# A nanobody interface with an ArsR-type helix-turn-helix protein

The starting design is a 120-residue nanobody (VHH) that sits against a largely helical surface of its target, an HTH arsR-type domain-containing protein from Alphaproteobacteria.

Target sequence: MDNITAIAALAALAQSTRLETFRLLVRHEPDGVPAGELARLLDVPQNTMSAHLATLSRAGLVTSERQSRSIIYRADLTACET

Starting nanobody: EVQLVESGGGLVQPGGSLRLSCAASGFPSSIIFAAWFRQAPGKEREFVAESFMTNPPEYGASVVGRFTMSRDDSKNTVYLQMNSLRAEDTAVYYCAALLIYYSGGAGGYWGQGTLVTVSS

Modelled complex:
Amino acid sequence: MDNITAIAALAALAQSTRLETFRLLVRHEPDGVPAGELARLLDVPQNTMSAHLATLSRAGLVTSERQSRSIIYRADLTACET
Amino acid sequence: EVQLVESGGGLVQPGGSLRLSCAASGFPSSIIFAAWFRQAPGKEREFVAESFMTNPPEYGASVVGRFTMSRDDSKNTVYLQMNSLRAEDTAVYYCAALLIYYSGGAGGYWGQGTLVTVSS
């Protein structure tokens, strides 16, 4: 088991924009949400949103998939069972 | 091995109530985020409710005002109180949770589901 993973997960969710991003992604299962749409819904700049999504991804809380010209993000509630 | 086990489903008349439970077992852990989803036959999985730690729960539009989510940390269990049930609430209800282990890891899990049937 990885102590960094637990600390990273807690730290990733301990910021309001990142918590709301994760909650929005949970609400949109199984479809996910484009990164640009997340930035728009949460009223934050795209580069700020990208930094937050990177933090969530490093903690294993979200995954992404390129669909055409968009990157779609989804909550990763079961990293080993999705 | 960690498991989430849903229970409390069953057959109920319209207007009735049920309380679902989702208990985490296996390794010593704490639930820091939990969500309920449901899936009716032939439909996509739909968000029902979620709770992050001590923050107020949030609910899907179709259930707000009728369903209440709660938790009992001493039992490592989350609940979904379903009131004023309707035929369209018929579905398999799934619990999902993000757990932190006392050993220092974290993981996300889904339960196997519990069937709720609201018979008109």

Numbering is sequential along each chain and follows no antibody scheme. All structures and outcomes here are computed predictions, and none comes from an experiment.

The binder's Phe33, in CDR1, rests against target Phe22, Val26 and Leu77, with framework residues Phe37, Phe47 and Trp110 sharing that patch. In CDR2, Phe52 covers target Leu13 and Leu19, while Glu50 and Glu58 form salt bridges with target Arg23. CDR3 lays Leu98 and Ile100 against target Leu61 and Leu10, and makes main-chain hydrogen bonds with target Ala6 and Leu77.

Each variant is built on, and compared with, the best design so far, called the template.

## The CDR loops and the target's helices

Glu50His together with Gly108Asn gives a poorer predicted binder. In the template, Glu50 pairs with target Arg23, and the Gly108 backbone bonds to target Leu77. The variant cannot be placed reliably. A mostly neutral histidine would probably forfeit the salt bridge, but either swap could be responsible.

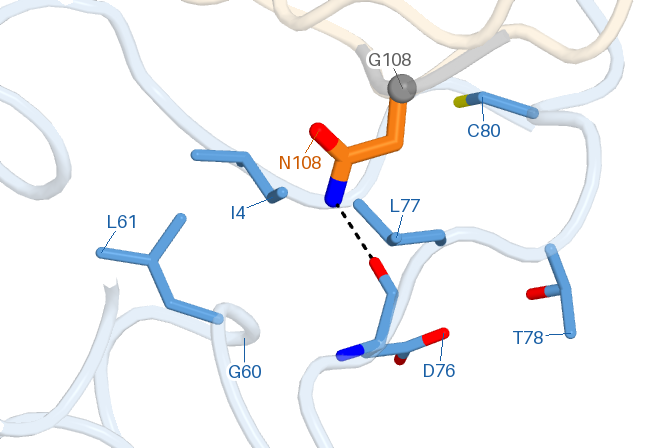
Gly108Asn is shown with the old residue in gray, the new in orange, and target Ile4, Gly60, Leu61, Asp76, Leu77, Thr78 and Cys80 in blue. Dashes in these pictures mark polar contacts in a single prediction; the text counts only contacts that most of the models share.

Ile100Tyr, in CDR3, is predicted to impair binding. Isoleucine makes a hydrophobic contact with target Leu10, whereas the tyrosine's placement is uncertain. A long ring with a polar tip may fit this spot less well than a compact aliphatic group.

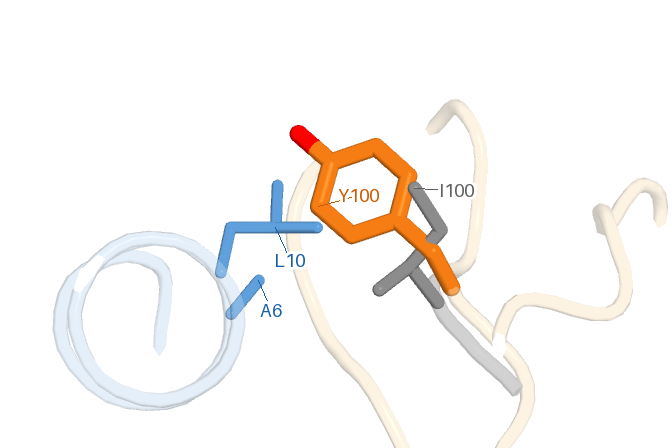
Ile100Tyr is overlaid on the template's pose beside target Ala6 and Leu10.

Phe33Met with Glu50Tyr is strongly disfavored by the calculation. The pair removes both the ring lying on target Phe22, Val26 and Leu77 and a negative charge facing target Arg23. Either loss could matter, and no dependable structure emerges to show what replaces them.

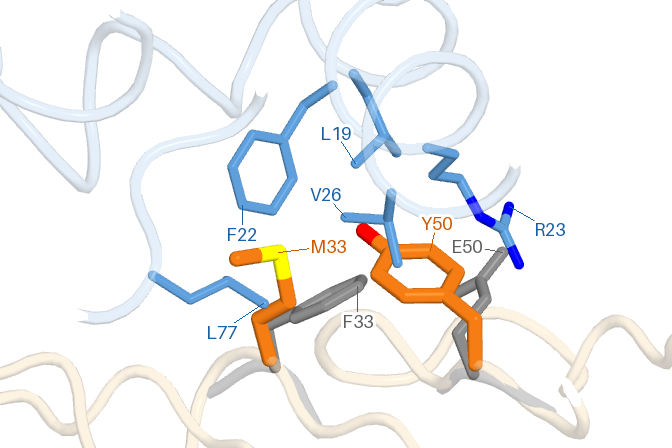
Phe33Met and Glu50Tyr are overlaid on the template's pose with target Leu19, Phe22, Arg23, Val26 and Leu77.

Glu58Arg, in CDR2, gives a better predicted binder and becomes the template. Glutamate bridges to target Arg23 and Arg27 but lies near the like-charged target Glu20. Arginine reverses this arrangement, pairing with Glu20 while resting against the positive Arg23. Binder Phe37 also gains contact with target Leu77. On this mixed-charge helix, complementing Glu20 may be the more useful role, perhaps because binder Glu50 already serves Arg23.

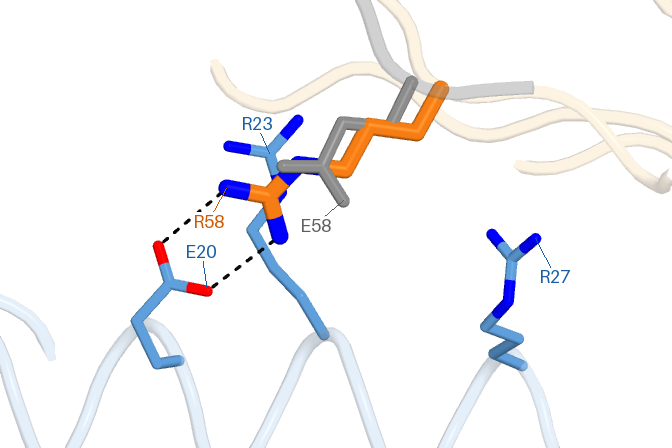
Glu58Arg appears with target Glu20, Arg23 and Arg27.

## CDR3 and the two ends of the target chain

Ile100Leu is disfavored by the calculation. Both isomers touch target Ala6 and Leu10, and binder Ala106 even gains contact with target Ile4, so the contacts do not explain the result. Isoleucine's branch next to the backbone may help shape the loop.

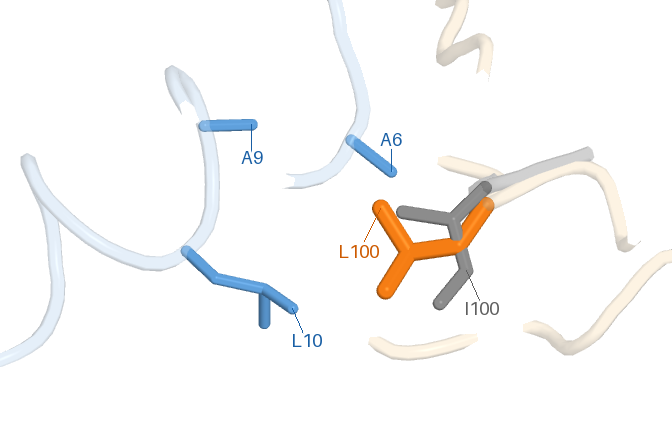
Ile100Leu is drawn beside target Ala6, Ala9 and Leu10.

Gly108Glu makes a much poorer predicted binder. In this template the glycine only grazes the target stretch from Leu77 to Cys80, and the variant has no trustworthy pose. Glycine can matter with little contact, since it takes up minimal room and allows unusual backbone angles. Either property could be at work here.

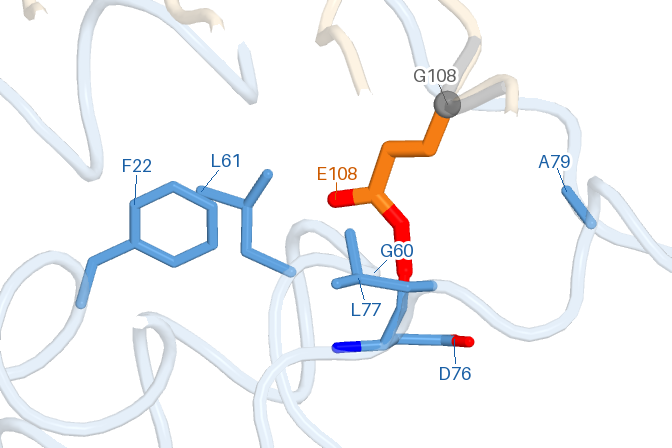
Gly108Glu is shown among target Phe22, Gly60, Leu61, Asp76, Leu77 and Ala79.

Gly105Asn with Tyr109Leu is predicted to improve binding, and both swaps enter the template. Asn105 skims target Ile4, Thr5 and Ala6, much as glycine does. Tyr109 lightly touches target Leu77 and Cys80, whereas Leu109 finds no consistent partner. These contacts offer no clear reason for the gain, and this variant alone cannot assign it to either swap.

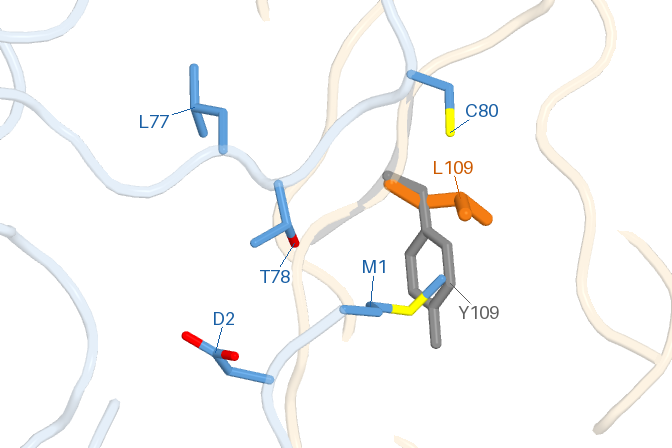
Tyr109Leu appears with target Met1, Asp2, Leu77, Thr78 and Cys80.

Asn55Asp, in CDR2, combined with Gly108Glu yields a poorer predicted binder. Position 55 goes from glancing contact with target Leu19 and Arg23 to a salt bridge with Arg23. Position 108 trades faint contact with target Met1 and Thr78 for a main-chain hydrogen bond with Cys80, but brings its charge near target Asp76. Repulsion there, or the loss of glycine, may outweigh the new bonds.

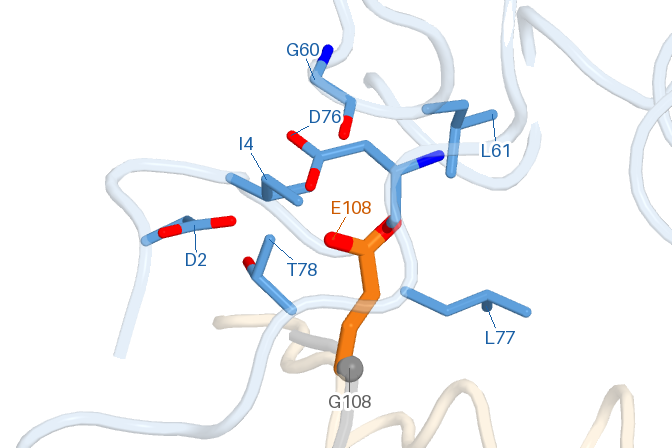
Gly108Glu is drawn with target Asp2, Ile4, Gly60, Leu61, Asp76, Leu77 and Thr78.

Leu109Tyr, which restores the starting residue while keeping Asn105, is predicted to impair binding. Unlike the leucine, tyrosine makes a main-chain hydrogen bond with target Leu77 and leans on target Ala79. This comparison isolates a preference for Leu109, although the contacts do not account for it.

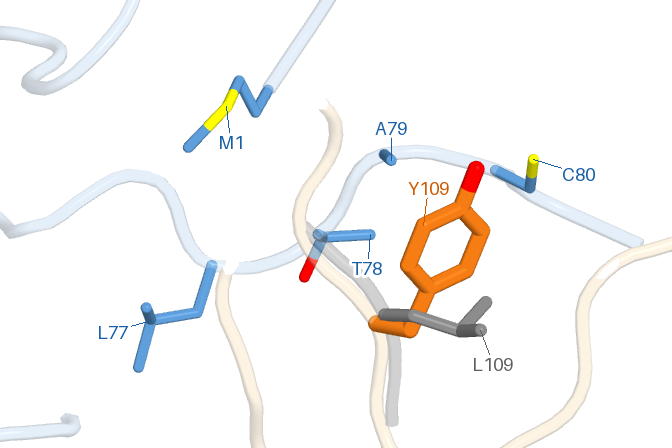
Leu109Tyr is shown beside target Met1, Leu77, Thr78, Ala79 and Cys80.

## Around the helix bearing target Phe22

Phe33Ile with Asn105Val gives a much poorer predicted binder. Phenylalanine spans target Phe22 and Val26, but isoleucine reaches only Phe22. Val105 settles on target Asn3, in place of asparagine's light contacts nearby. Binder Phe47 and Phe52 lose target Val26 and Leu13, respectively, while binder Leu98 gains target Phe22 and Gly108 bonds to target Thr78. Thinner hydrophobic coverage is a plausible cause, though the two swaps are not separated.

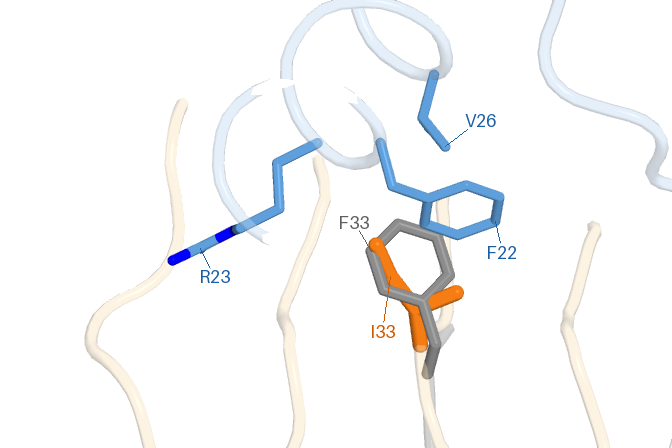
Phe33Ile appears with target Phe22, Arg23 and Val26.

Arg58Glu is disfavored by the calculation. The restored glutamate recovers its salt bridges with target Arg23 and Arg27, but again faces target Glu20 with a like charge. This agrees with the earlier swap at this position and suggests that the choice of charged partner matters more than the number of bridges.

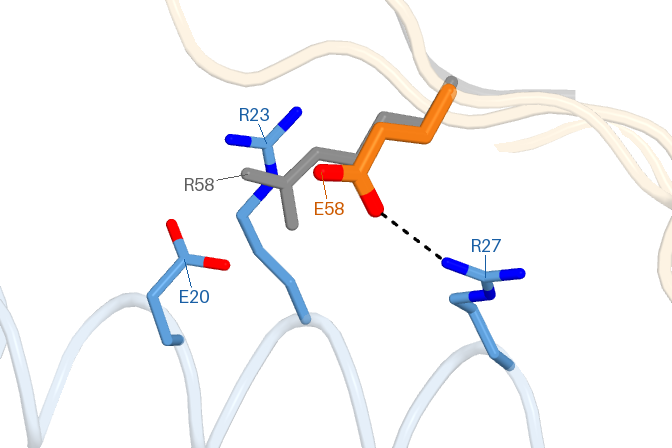
Arg58Glu is drawn with target Glu20, Arg23 and Arg27.

Phe33Val is predicted to impair binding severely. The ring that covers target Phe22 and Val26 gives way to a short, branched side chain, and the complex can no longer be modelled with confidence. Valine is still hydrophobic, so the position probably needs reach or a broad, flat face as well.

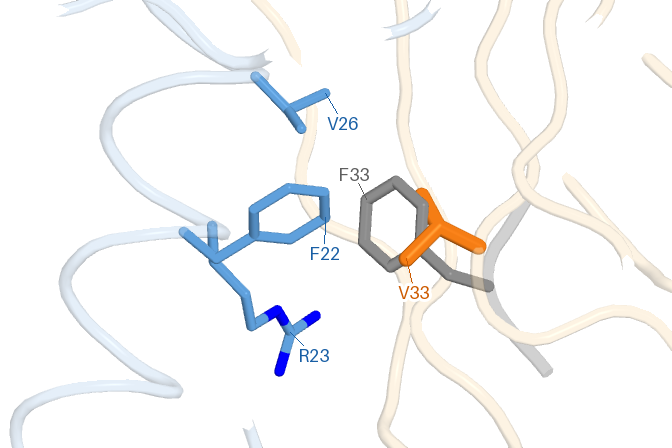
Phe33Val is shown with target Phe22, Arg23 and Val26.

Asn105Asp with Gly108Gln is heavily disfavored by the calculation. Position 105 keeps its marginal contact with target Ile4, Thr5 and Ala6. Where glycine only brushes target Met1 and Thr78, Gln108 hydrogen-bonds to the backbones of target Gly60 and Asp76, lies against Leu77, and bonds through its own backbone to Thr78. Binder Trp110 also gains target Cys80. The added contacts leave the outcome unexplained, though accommodating glutamine might strain the loop.

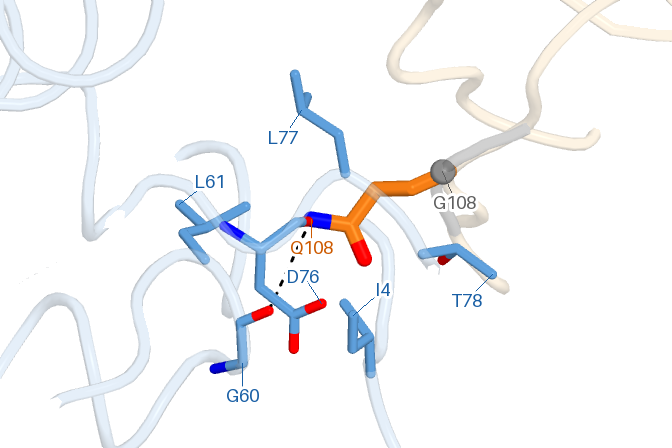
Gly108Gln appears among target Ile4, Gly60, Leu61, Asp76, Leu77 and Thr78.

Phe33Trp gives a much better predicted binder and becomes the template. The larger indole covers the same target residues, Phe22 and Val26, but the nanobody shifts. Binder Ile32 now meets target Leu10, and binder Phe37 moves from target Glu29 to Arg27. Binder Arg45 exchanges its salt bridge with target Glu29 for a hydrogen bond to the Val26 backbone, and binder Glu44 is no longer near the like-charged target Asp31. The gain may come from both the broader ring and this reseating of the framework.

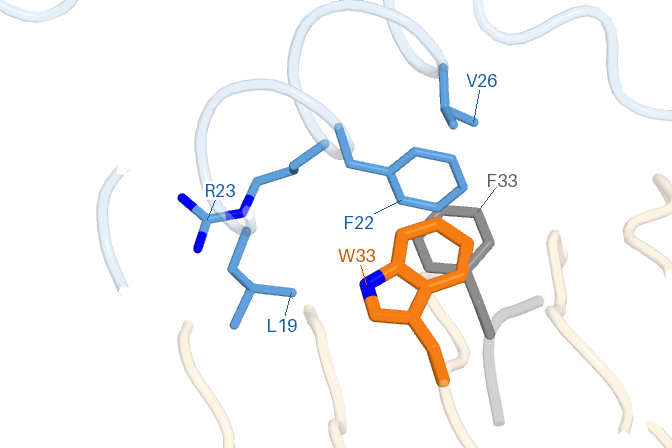
Phe33Trp is drawn beside target Leu19, Phe22, Arg23 and Val26.

## CDR3 and the framework face

Gly108Ile is predicted to impair binding greatly. Glycine's main-chain hydrogen bond with target Thr78 gives way to one with Cys80, and isoleucine contacts target Met1, Leu77, Thr78 and Ala79. The nanobody moves: its Trp33 and Phe37 gain target Leu77, but Phe37 leaves Val26 and Arg27 for Glu29, and binder Arg45 loses its bond to Val26. Making room for a side chain here seems to disturb the framework's fit.

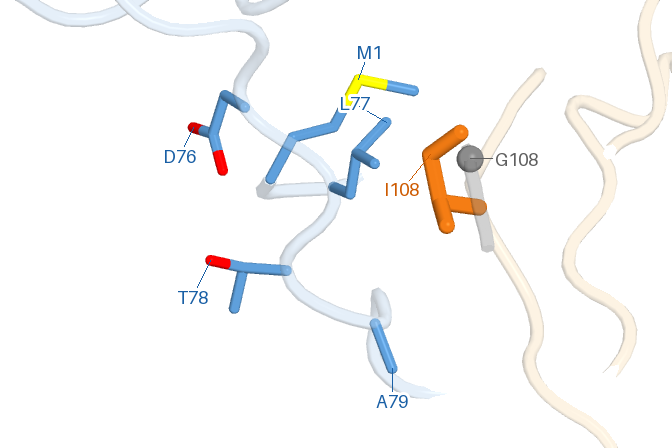
Gly108Ile is shown with target Met1, Asp76, Leu77, Thr78 and Ala79.

Ala96Arg with Gly104Arg produces a far poorer predicted binder. Ala96 scarcely reaches target Val26 and Leu77, whereas Arg96 forms a salt bridge with target Glu29. Position 104 keeps its main-chain bond to target Ala6. In the shifted pose, binder Arg45 also pairs with Glu29 and gives up its hydrogen bonds to target Val26 and Arg27, while binder Phe47 replaces Phe37 against Arg27. The rearrangement may cost more than the salt bridges return, but neither swap is tested alone.

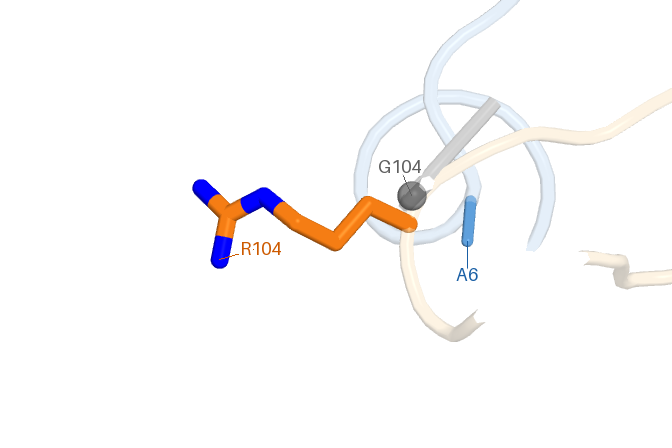
Gly104Arg appears beside target Ala6.

Gly107Leu leaves predicted binding about the same, so the template keeps glycine. A faint contact with target Met1 is replaced by an equally faint one with target Thr78. Unlike its neighbor at 108, this position appears to have room for a side chain, with little to gain from leucine.

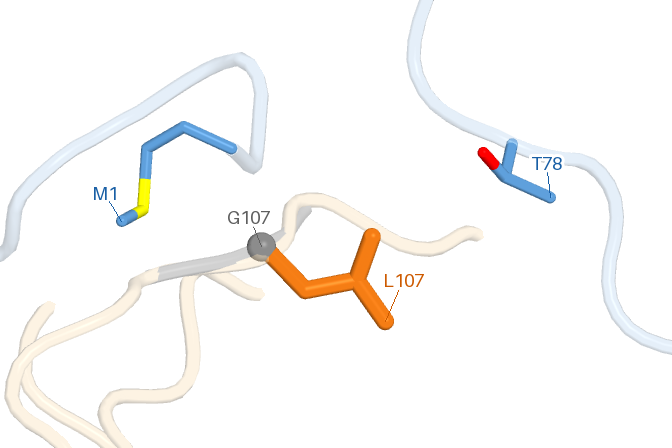
Gly107Leu is drawn with target Met1 and Thr78.

## CDR2 and the target's leucine patch

Phe52Ile with Arg58Met is strongly disfavored by the calculation. Phe52 covers target Leu10, Leu13 and Leu19, while isoleucine keeps only Leu19 and adds Arg23. Met58 lies along target Arg23 and Arg27 but cannot form the salt bridge with Glu20. The pose also changes, costing binder Arg45 its bonds to target Val26 and Arg27 and returning binder Glu44 to the vicinity of target Asp31. Lost aromatic coverage and lost charge pairing may both contribute.

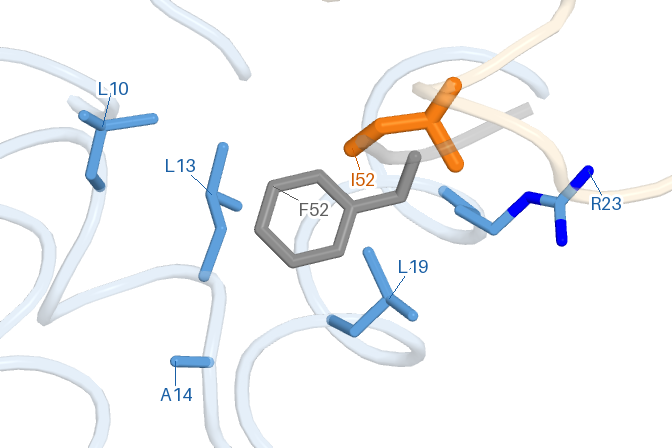
Phe52Ile is shown with target Leu10, Leu13, Ala14, Leu19 and Arg23.

## The whole interface

The best design carries Phe33Trp, Glu58Arg, Gly105Asn and Tyr109Leu. It is a much better predicted binder than the starting nanobody, and its interface is modelled with confidence.

Its sequence: EVQLVESGGGLVQPGGSLRLSCAASGFPSSIIWAAWFRQAPGKEREFVAESFMTNPPRYGASVVGRFTMSRDDSKNTVYLQMNSLRAEDTAVYYCAALLIYYSGNAGGLWGQGTLVTVSS

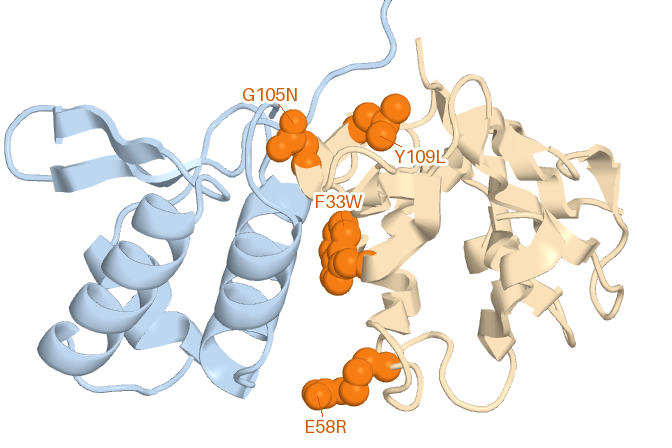
The whole final complex shows the target in pale blue and the binder in pale orange, with side chains that differ from the start as orange spheres.

Against this target, the predictions favor a large aromatic at binder position 33, with tryptophan the best tried, over target Phe22 and Val26. The framework supports it, with Phe37 and Arg45 at target Val26 and Arg27, and Trp110 on target Val26 and Leu77. In CDR2, they favor arginine at 58, opposite target Glu20. They also support keeping Glu50 against target Arg23 and Phe52 over the target's leucines, although those two positions are changed only in double swaps.

In CDR3, the predictions favor isoleucine at 100, leucine over tyrosine at 109, and glycine at 108, in a loop that holds target Ile4, Ala6 and Thr78 through main-chain hydrogen bonds. They disfavor smaller aliphatic residues at 33, every variant tried with a side chain at 108, and swaps that add local contacts while pulling the framework from its seat on target Val26 and Arg27.